A Helical Minibinder for a DUF1934 Protein

The target is a DUF1934 domain-containing protein from Shuttleworthia, and the sequence used here may represent a single domain of it. Its binding site is a surface of strands and adjoining loops, with both polar and hydrophobic patches.

Target sequence: MPIAREAHIRILTKETLDGLVNESQSDYRGRLLERERSILLRYEDGPEGEEGPASTSIHIREGQAEIVRRGSVSNRLIYIPGEWTSCHYQTPMGILDLRVFTERFQFLKLSDRKMRLILSYQLELNGQEAGRRELSIEIVMR

The starting design is a minibinder of 85 residues: MKVDKKAMKKFKKRMEFLAKHAHLFSQEELIELAQLLVVQGLQQFKDQNSDDDSSEDKEDYKELKRQAVKYLNKVLKKIKKKKKK

Modelled complex:
Amino acid sequence: MPIAREAHIRILTKETLDGLVNESQSDYRGRLLERERSILLRYEDGPEGEEGPASTSIHIREGQAEIVRRGSVSNRLIYIPGEWTSCHYQTPMGILDLRVFTERFQFLKLSDRKMRLILSYQLELNGQEAGRRELSIEIVMR
Amino acid sequence: MKVDKKAMKKFKKRMEFLAKHAHLFSQEELIELAQLLVVQGLQQFKDQNSDDDSSEDKEDYKELKRQAVKYLNKVLKKIKKKKKK
């Protein structure tokens, strides 16, 4: 069984809607498990709710990434380059039916302690364009 | 440009909910939800006025989108300040 390692996770998010751009950065502490053909990353990123602490899990494998969120919101999205994928994004304000079209998937080991995942995708809400996002997730292991 | 009061009120109520309960969400979630709520609100405006295909309507809709995104950015700045505490 491979050993999980502690990691710092920096997430840079760029959102484009109708030509206007918003950028943000978040930092988390989490754990990373490296397997033969995949990487599992998990971090807690919100207050504890009735079902335990809010968390995000990212499963990176050959040519795709899966991101699962649990907590005050709940969703599961698989990002596969060149494909539309969908989820029911459960929120306290209701369920949002989302589709994403993944334009870019890039996973790089920058060093023995640094990794980077880039996902670029278009969003649709109820069949209508909802902007474009780029996630840059930088992982620095202990 | 005339914006339906009912749709704008619903949009503002939902954005205020995010600001009030920002502590329940990650930063990425807050930004994503706020953006999706803007899109959802604009869909309501478009549905109410969908039968006119003039260039003036396209410019009005485009300007409405710009104003909604600017409002979103103001709310997101408030959310980031609250969450930093």
């Amino acid at each position: 069984m491979p050993i999980a390692r502690e990691a710092h996770i920096r997430i840079l998010t760029k959102e484009t809607l109708d030509g206007l751009v918003n950028e943000s950065q978040s930092d988390y502490r989490g754990r990373l498990l490296e397997r033969e053909r995949s990487i599992l990353l998990r971090y807690e990123d919100g207050p504890e709710g009735e079902e335990g602490p809010a968390s995000t899990s990212i499963h990176i494998r050959e040519g795709q990434a899966e991101i699962v969120r649990r907590g005050s919101v709940s969703n599961r999205l698989i990002y596969i380059p060149g494909e539309w994928t969908s989820c029911h994004y459960q929120t306290p304000m209701g369920i949002l039916d989302l589709r994403v079209f993944t334009e870019r998937f890039q996973f790089l080991k920058l060093s023995d302690r640094k990794m980077r995942l880039i996902l670029s995708y278009q969003l649709e809400l109820n069949g209508q364009e909802a902007g474009r996002r780029e996630l840059s997730i930088e992982i620095v292991m202990r | 440009m005339k914006v339906d009061k009912k749709a704008m009120k619903k949009f503002k109520k939902r954005m205020e909910f995010l600001a009030k309960h920002a502590h329940l969400f990650s930063q990425e979630e807050l930004i994503e939800l706020a953006q999706l709520l803007v899109v959802q609100g604009l869909q309501q405006f478009k549905d109410q006025n969908s039968d006119d295909d003039s260039s003036e309507d396209k410019e009005d809709y485009k300007e409405l989108k710009r104003q909604a995104v600017k409002y979103l950015n103001k709310v997101l700045k408030k959310i980031k300040k609250k969450k930093k505490k």

At the outset, the binder's second helix makes most of the contacts, running from target S26 and Y28, past Y89, to L17 and L125. Its first helix lies against target P92 and M93, and its third reaches target D18 and L20. All structures and outcomes described here are computed predictions, not laboratory measurements. Each candidate is made from the working design, the best one so far, and is compared with it.

The first candidate combines E28→T and E32→I in the second helix with L76→N in the third, and predicted affinity stays about level. T28 keeps hydrogen bonding to target Y28 but not to S26. I32 exchanges a hydrogen bond to target Y89 and a salt bridge to R133 for added packing against R69 and V73, while N76 bonds to target E23 and S24. The binder shifts on the surface, and gains may offset losses. The starting design is retained.

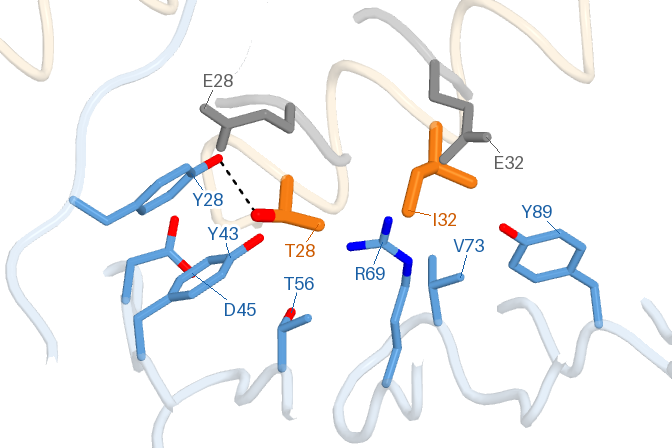
E28→T and E32→I near target Y28, R69 and Y89, with the old binder laid onto the new pose; old side chains are gray, new ones orange and target residues blue. These views use one predicted model apiece and draw its polar contacts as dashes; the text counts only contacts that most of the models share.

Q35→M, in the second helix, is predicted to improve binding. The glutamine rests against target E15, and methionine keeps that contact while also reaching L17. A flexible, nonpolar side chain plausibly makes a better neighbor for this leucine than an amide does. The third helix also gains contacts with target L20 and N22. M35 enters the working design.

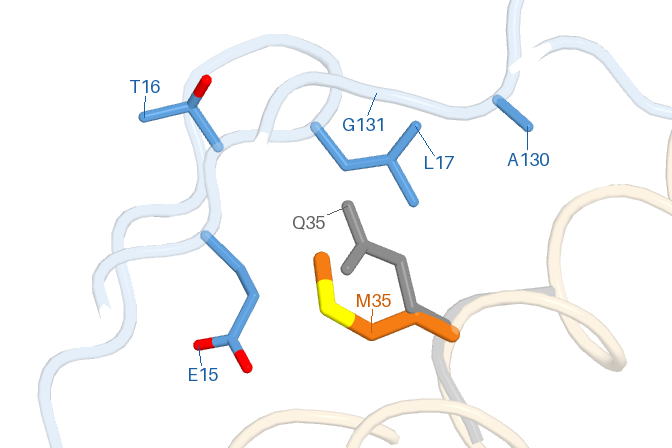
Q35→M beside target E15 and L17.

Changing Q40→I and K46→S in the second helix, along with L76→Q in the third, is predicted to destabilize the complex severely. Beforehand, Q40 only grazes target L96 and L125, K46 grazes target Q128, and L76 lies against target N22. The candidate cannot be placed reliably on the target, so no new contacts explain the loss or single out a mutation. It is set aside.

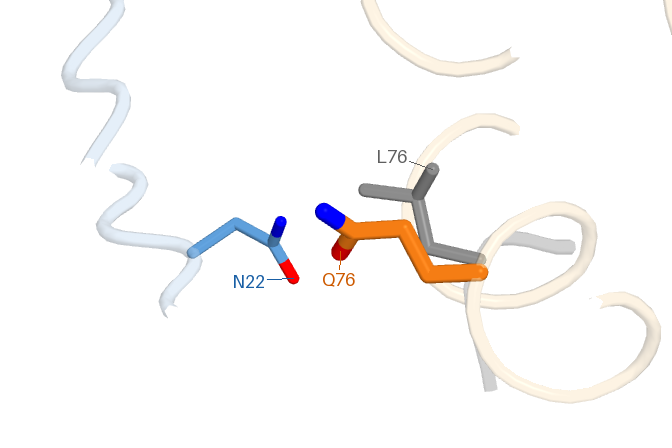
L76→Q near target N22, with the candidate laid onto the earlier pose.

With E32→P and V39→L, both in the second helix, predicted affinity falls steeply. In the working design, E32 hydrogen bonds to target Y89, and V39 fits among target L17, L125 and A130. No dependable pose emerges for the candidate. Proline lacks the backbone hydrogen that a helix needs, and leucine may crowd the space occupied by valine, so either could be responsible. Neither is kept.

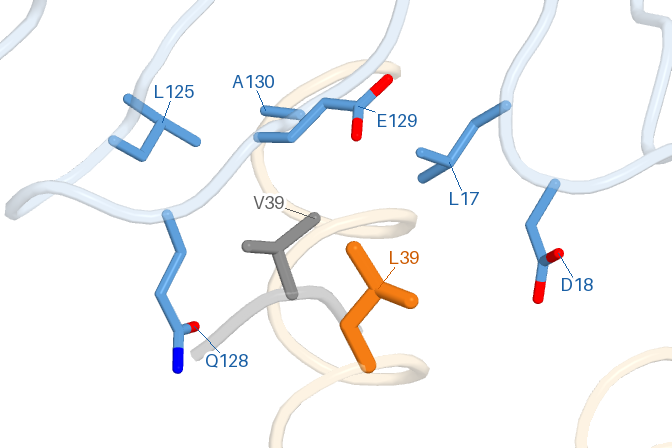
V39→L among target L17, L125 and A130.

The single mutation K65→L, in the third helix, comes out far behind in the prediction. The lysine lies against target D18 and forms a salt bridge with it, whereas the leucine candidate has no trustworthy bound arrangement. The acidic loop probably suits a long, positively charged neighbor much better than a purely hydrophobic one. K65 stays.

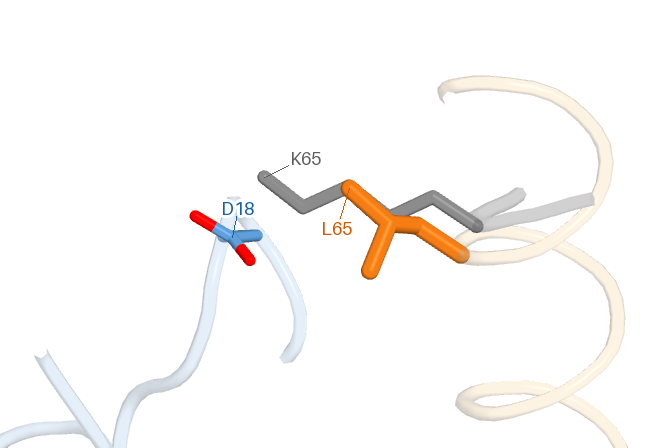
K65→L opposite target D18, with the candidate superimposed on the earlier pose.

E28→D shortens an acidic side chain near the start of the second helix, and the modelled interaction gets stronger. Aspartate preserves the hydrogen bonds to target S26 and Y28. It gives up the glutamate's packing against Y28 but also avoids its close approach to target D45. Relief of repulsion between like charges is a likely benefit, and D28 is carried forward.

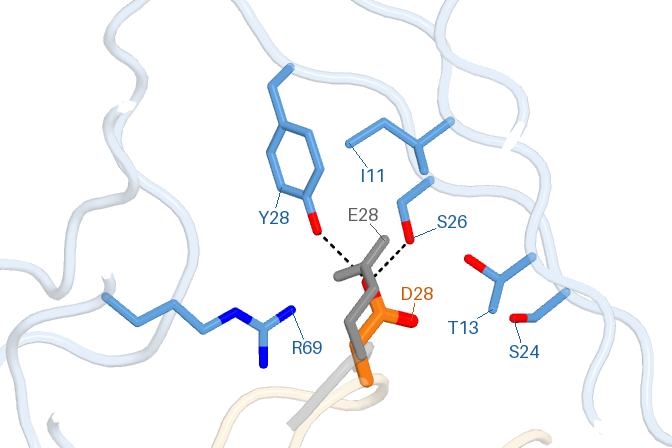
E28→D with target S26, Y28 and R69.

In the first helix, H23→K is predicted to impair binding. Both side chains merely brush target P47, so the local contacts do not explain the result. Farther away, the binder gains a contact with target P92 but loses others with L20, E23 and Q128. Histidine is retained.

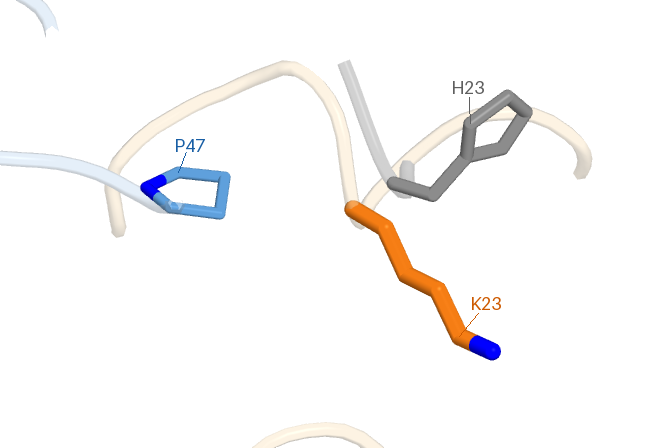
H23→K near target P47.

At the neighboring position, L24→I lowers predicted affinity. The hydrogen bond to target S72 comes from the binder's backbone and survives the change, although distant contacts with target L20, N22 and Q128 disappear. Isoleucine branches close to the backbone and may sit less comfortably at this helix end. The working design is unchanged.

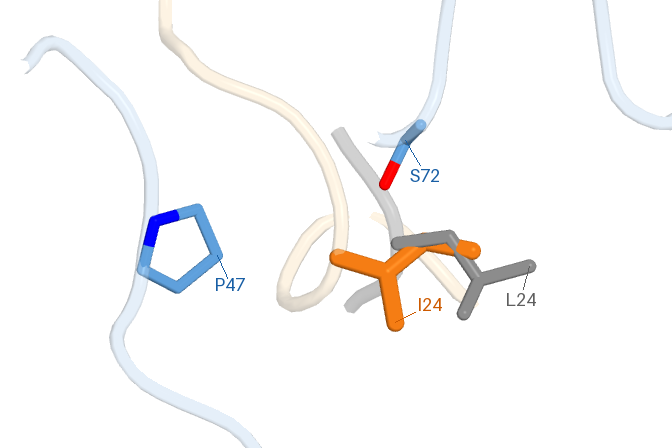
L24→I with target P47 and S72.

D28→I makes the modelled interaction much weaker. Isoleucine touches target I11, but the aspartate's hydrogen bonds to target S26 and Y28 are gone. A hydrocarbon side chain cannot satisfy those hydroxyl groups, and the new hydrophobic contact appears to be poor compensation. Aspartate remains.

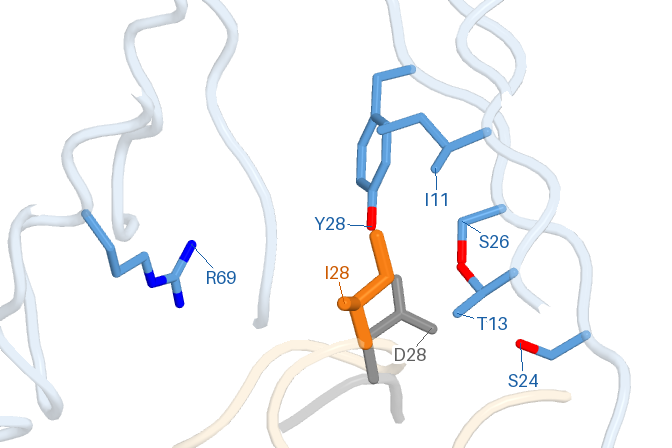
D28→I beside target I11, S26 and Y28.

The candidate bearing L24→M comes out behind in the prediction. Methionine keeps the backbone hydrogen bond to target S72 and adds packing against the same residue, so the contacts offer no clear cause. Leucine, which is kept, fares better than either hydrophobic substitute, perhaps because its shape better suits the end of the first helix.

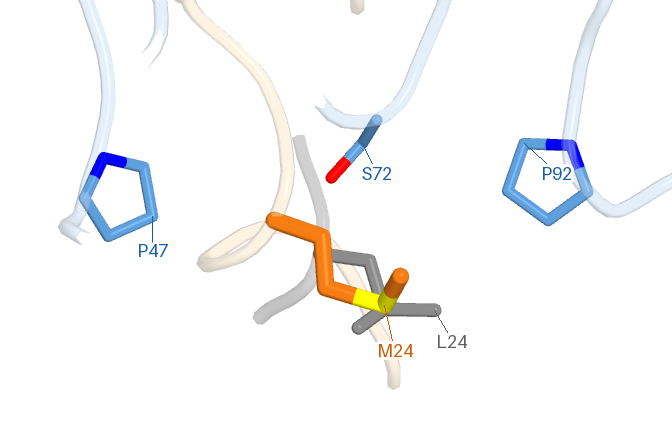
L24→M near target P47, S72 and P92.

Together, Q40→E in the second helix and L76→M and K80→R in the third are predicted to destabilize the complex. Position 40 remains only marginally in touch with target L96 and L125, but now brings a charge near these leucines. M76 meets target N22 less closely than leucine does. R80 keeps the lysine's hydrogen bond to target N22 and loses the one to the E23 backbone. Any of these could contribute, and the set is dropped.

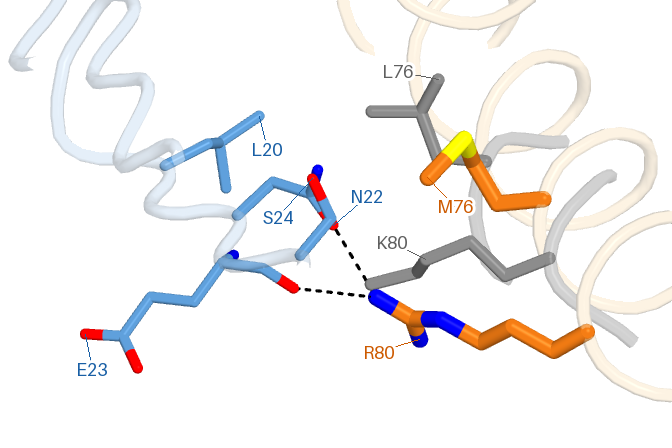
K80→R and L76→M alongside target N22 and E23.

The next candidate carries E32→P, L36→F and V39→D along the second helix, and is predicted to impair binding greatly. E32 had formed salt bridges with target R69 and R133, while L36 and V39 had covered the largely hydrophobic surface around target L96, L125 and L17. The new pose is too uncertain to interpret. A distorted helix, an oversized ring and a charge on a nonpolar surface are all possible causes. None of the mutations is adopted.

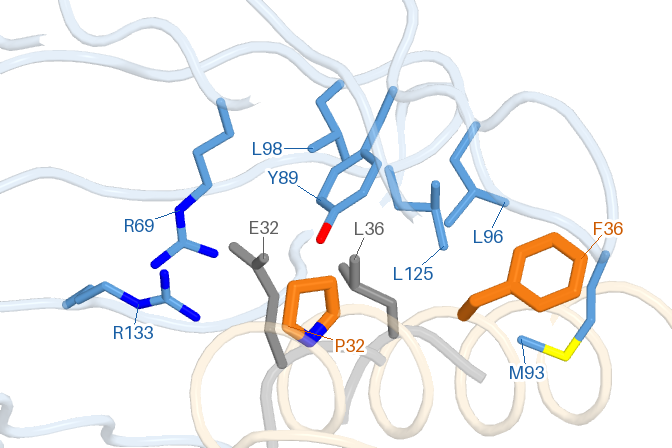
L36→F and E32→P near target R69, Y89, L96 and R133, with the candidate laid onto the earlier pose.

With L36→A alone, predicted affinity drops sharply. The leucine nestles among target Y89, L96, L98 and L125, and once it is cut back to a methyl group, no reliable pose is found. This isolated mutation suggests that L36 is a hydrophobic anchor whose bulk is needed to fill the patch. It stays in the working design.

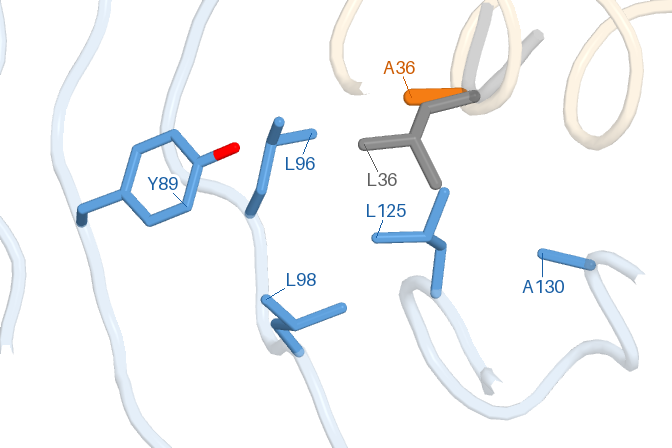
L36→A facing target Y89, L96, L98 and L125.

S26→Q, in the loop before the second helix, and E29→A, within that helix, are jointly predicted to stabilize the complex. The serine scarcely reaches the target loop from D45 to P47. Glutamine extends among target Y28, Y43, D45, A54 and S55, and its amide is well suited to the hydrogen bonds that appear with T56 and the Y43 backbone. Position 29 exchanges contact with target V73 for R69. The glutamine's reach is an attractive explanation, though the smaller alanine may help too. Both are carried forward.

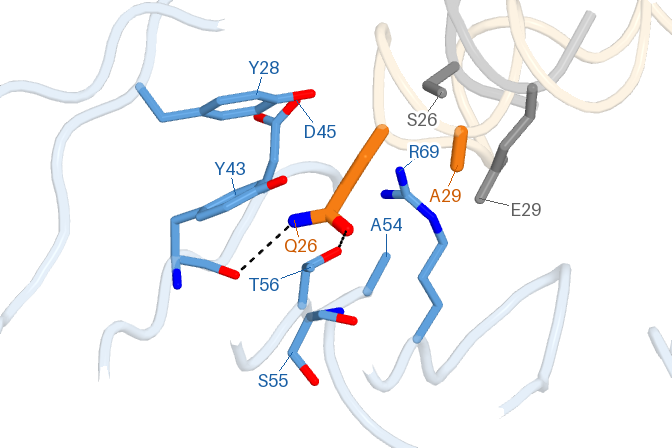
S26→Q and E29→A with target Y28, Y43, T56 and R69.

On this background, D28→S weakens the modelled interaction. The aspartate by now hydrogen bonds to target Y28 and Y43 and forms a salt bridge with R69. Serine instead hydrogen bonds to target D45 and R69, and binder Q26 loses its bond to the target Y43 backbone. Polarity alone seems not to replace a short carboxylate that engages both the tyrosines and the arginine, so D28 is kept.

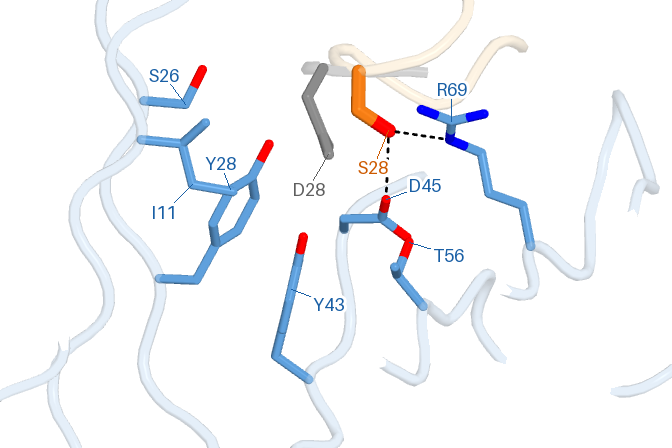
D28→S among target Y28, Y43, D45 and R69.

Pairing Q27→F, at the start of the second helix, with L76→M in the third is predicted to impair binding. Phenylalanine lies against target S24 and S26 and makes a backbone hydrogen bond to D45, but the glutamine's bonds to target Q25, S26 and Y28 are lost. M76 sits closer to target N22 than the leucine does. The lost polar contacts may outweigh the new packing, although the two mutations are not tested separately. Both are discarded.

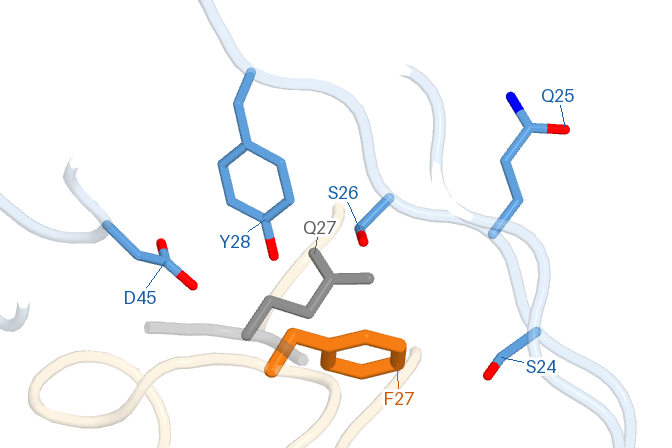
Q27→F beside target S24, Q25 and S26.

A candidate with V38→L and V39→A in the second helix and V69→F in the third comes out ahead in the prediction. V38 and V69 hardly touch target L20, whereas L38 reaches target L17 and F69 covers target D18 and L20. A39 keeps contact with target L17 and A130 but lets go of L125. Binder M35 and L42 add packing nearby, and K65 regains a salt bridge to target D18. Fuller enclosure of target L17 and L20 probably helps, though no mutation can be credited alone. All three join the working design.

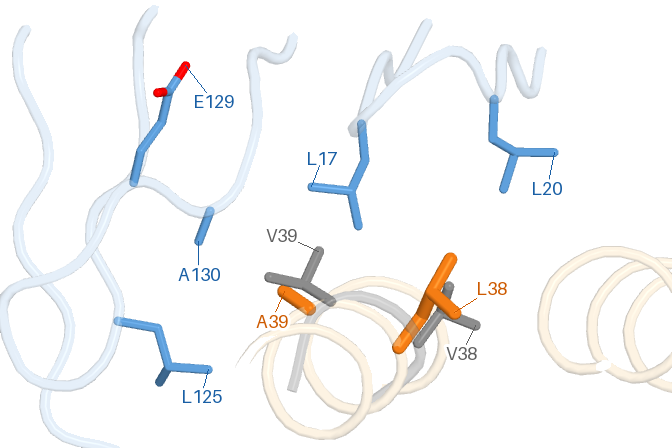
V39→A and V38→L near target L17, L20 and A130.

F17→Y in the first helix and Q43→I in the second leave predicted binding essentially unchanged. Tyrosine rests on target P92 and M93 just as phenylalanine does. Isoleucine still touches target Q128 but lacks the glutamine's hydrogen bonds to the L125 and Q128 backbone. Those bonds may be worth little, or the tyrosine may compensate. The working design stays as it is.

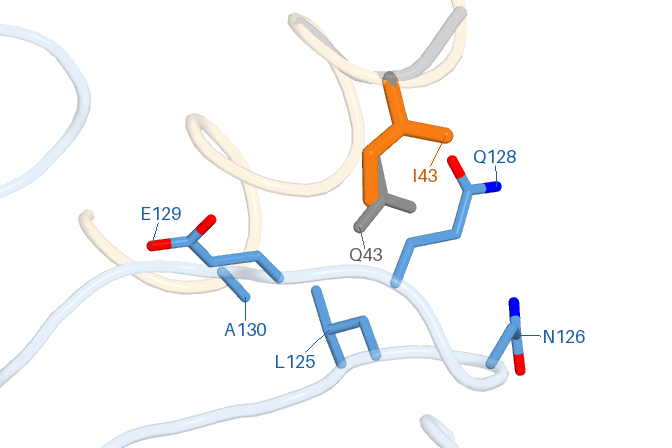
Q43→I next to target L125 and Q128.

With R14→P in the first helix and N73→F in the third, the modelled interaction becomes far weaker. Arginine lies against target M93, which proline only skims. Position 73 goes from a glancing contact with target L20 to packing against N22, and contacts along the second helix rearrange. Disruption of the first helix by proline is a reasonable suspicion, but the phenylalanine cannot be excluded. The candidate is rejected.

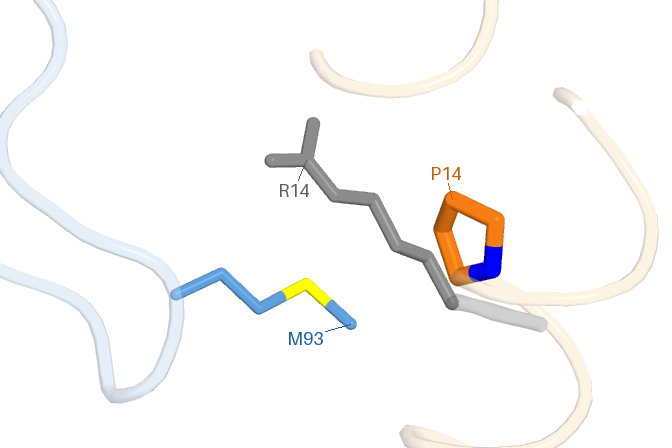
R14→P beside target M93.

The best design overall carries S26→Q, E28→D, E29→A, Q35→M, V38→L, V39→A and V69→F. It comes out far ahead of the starting design in the prediction, and its interface is modelled with confidence.

Final sequence: MKVDKKAMKKFKKRMEFLAKHAHLFQQDALIELAMLLLAQGLQQFKDQNSDDDSSEDKEDYKELKRQAFKYLNKVLKKIKKKKKK

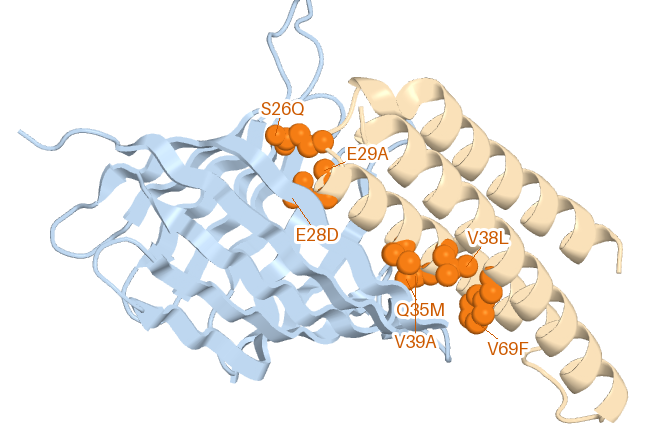
The whole final complex, with the target pale blue, the binder pale orange and side chains that differ from the start shown as orange spheres.

Against this target, the predictions favor a central helix that begins with polar contacts and continues with hydrophobic ones. At the polar end, they favor glutamines at binder positions 26 and 27 to hydrogen bond with the target's strands, accompanied by alanine at 29. Position 28 does best with aspartate, which meets target Y28, Y43 and R69. Binder E32 pairs with target R69 and R133, although isoleucine is tolerated there in one combination.

Farther along, the predictions favor leucine at binder position 36 against target Y89, L96 and L98. Target L17 and L20 are best served by a nonpolar group of binder residues, M35, L38 and F69 with a small A39, while lysine at 65 complements target D18. On the other flank, binder F17, L18 and L37 cover target M93, and leucine is the preferred residue among those tried at 24. The clearest things to avoid are a hydrophobic replacement at 28 or 65 and a loss of bulk at 36. Proline within the helices is also suspect: it is never tested alone, but every candidate containing it falls far behind in the prediction.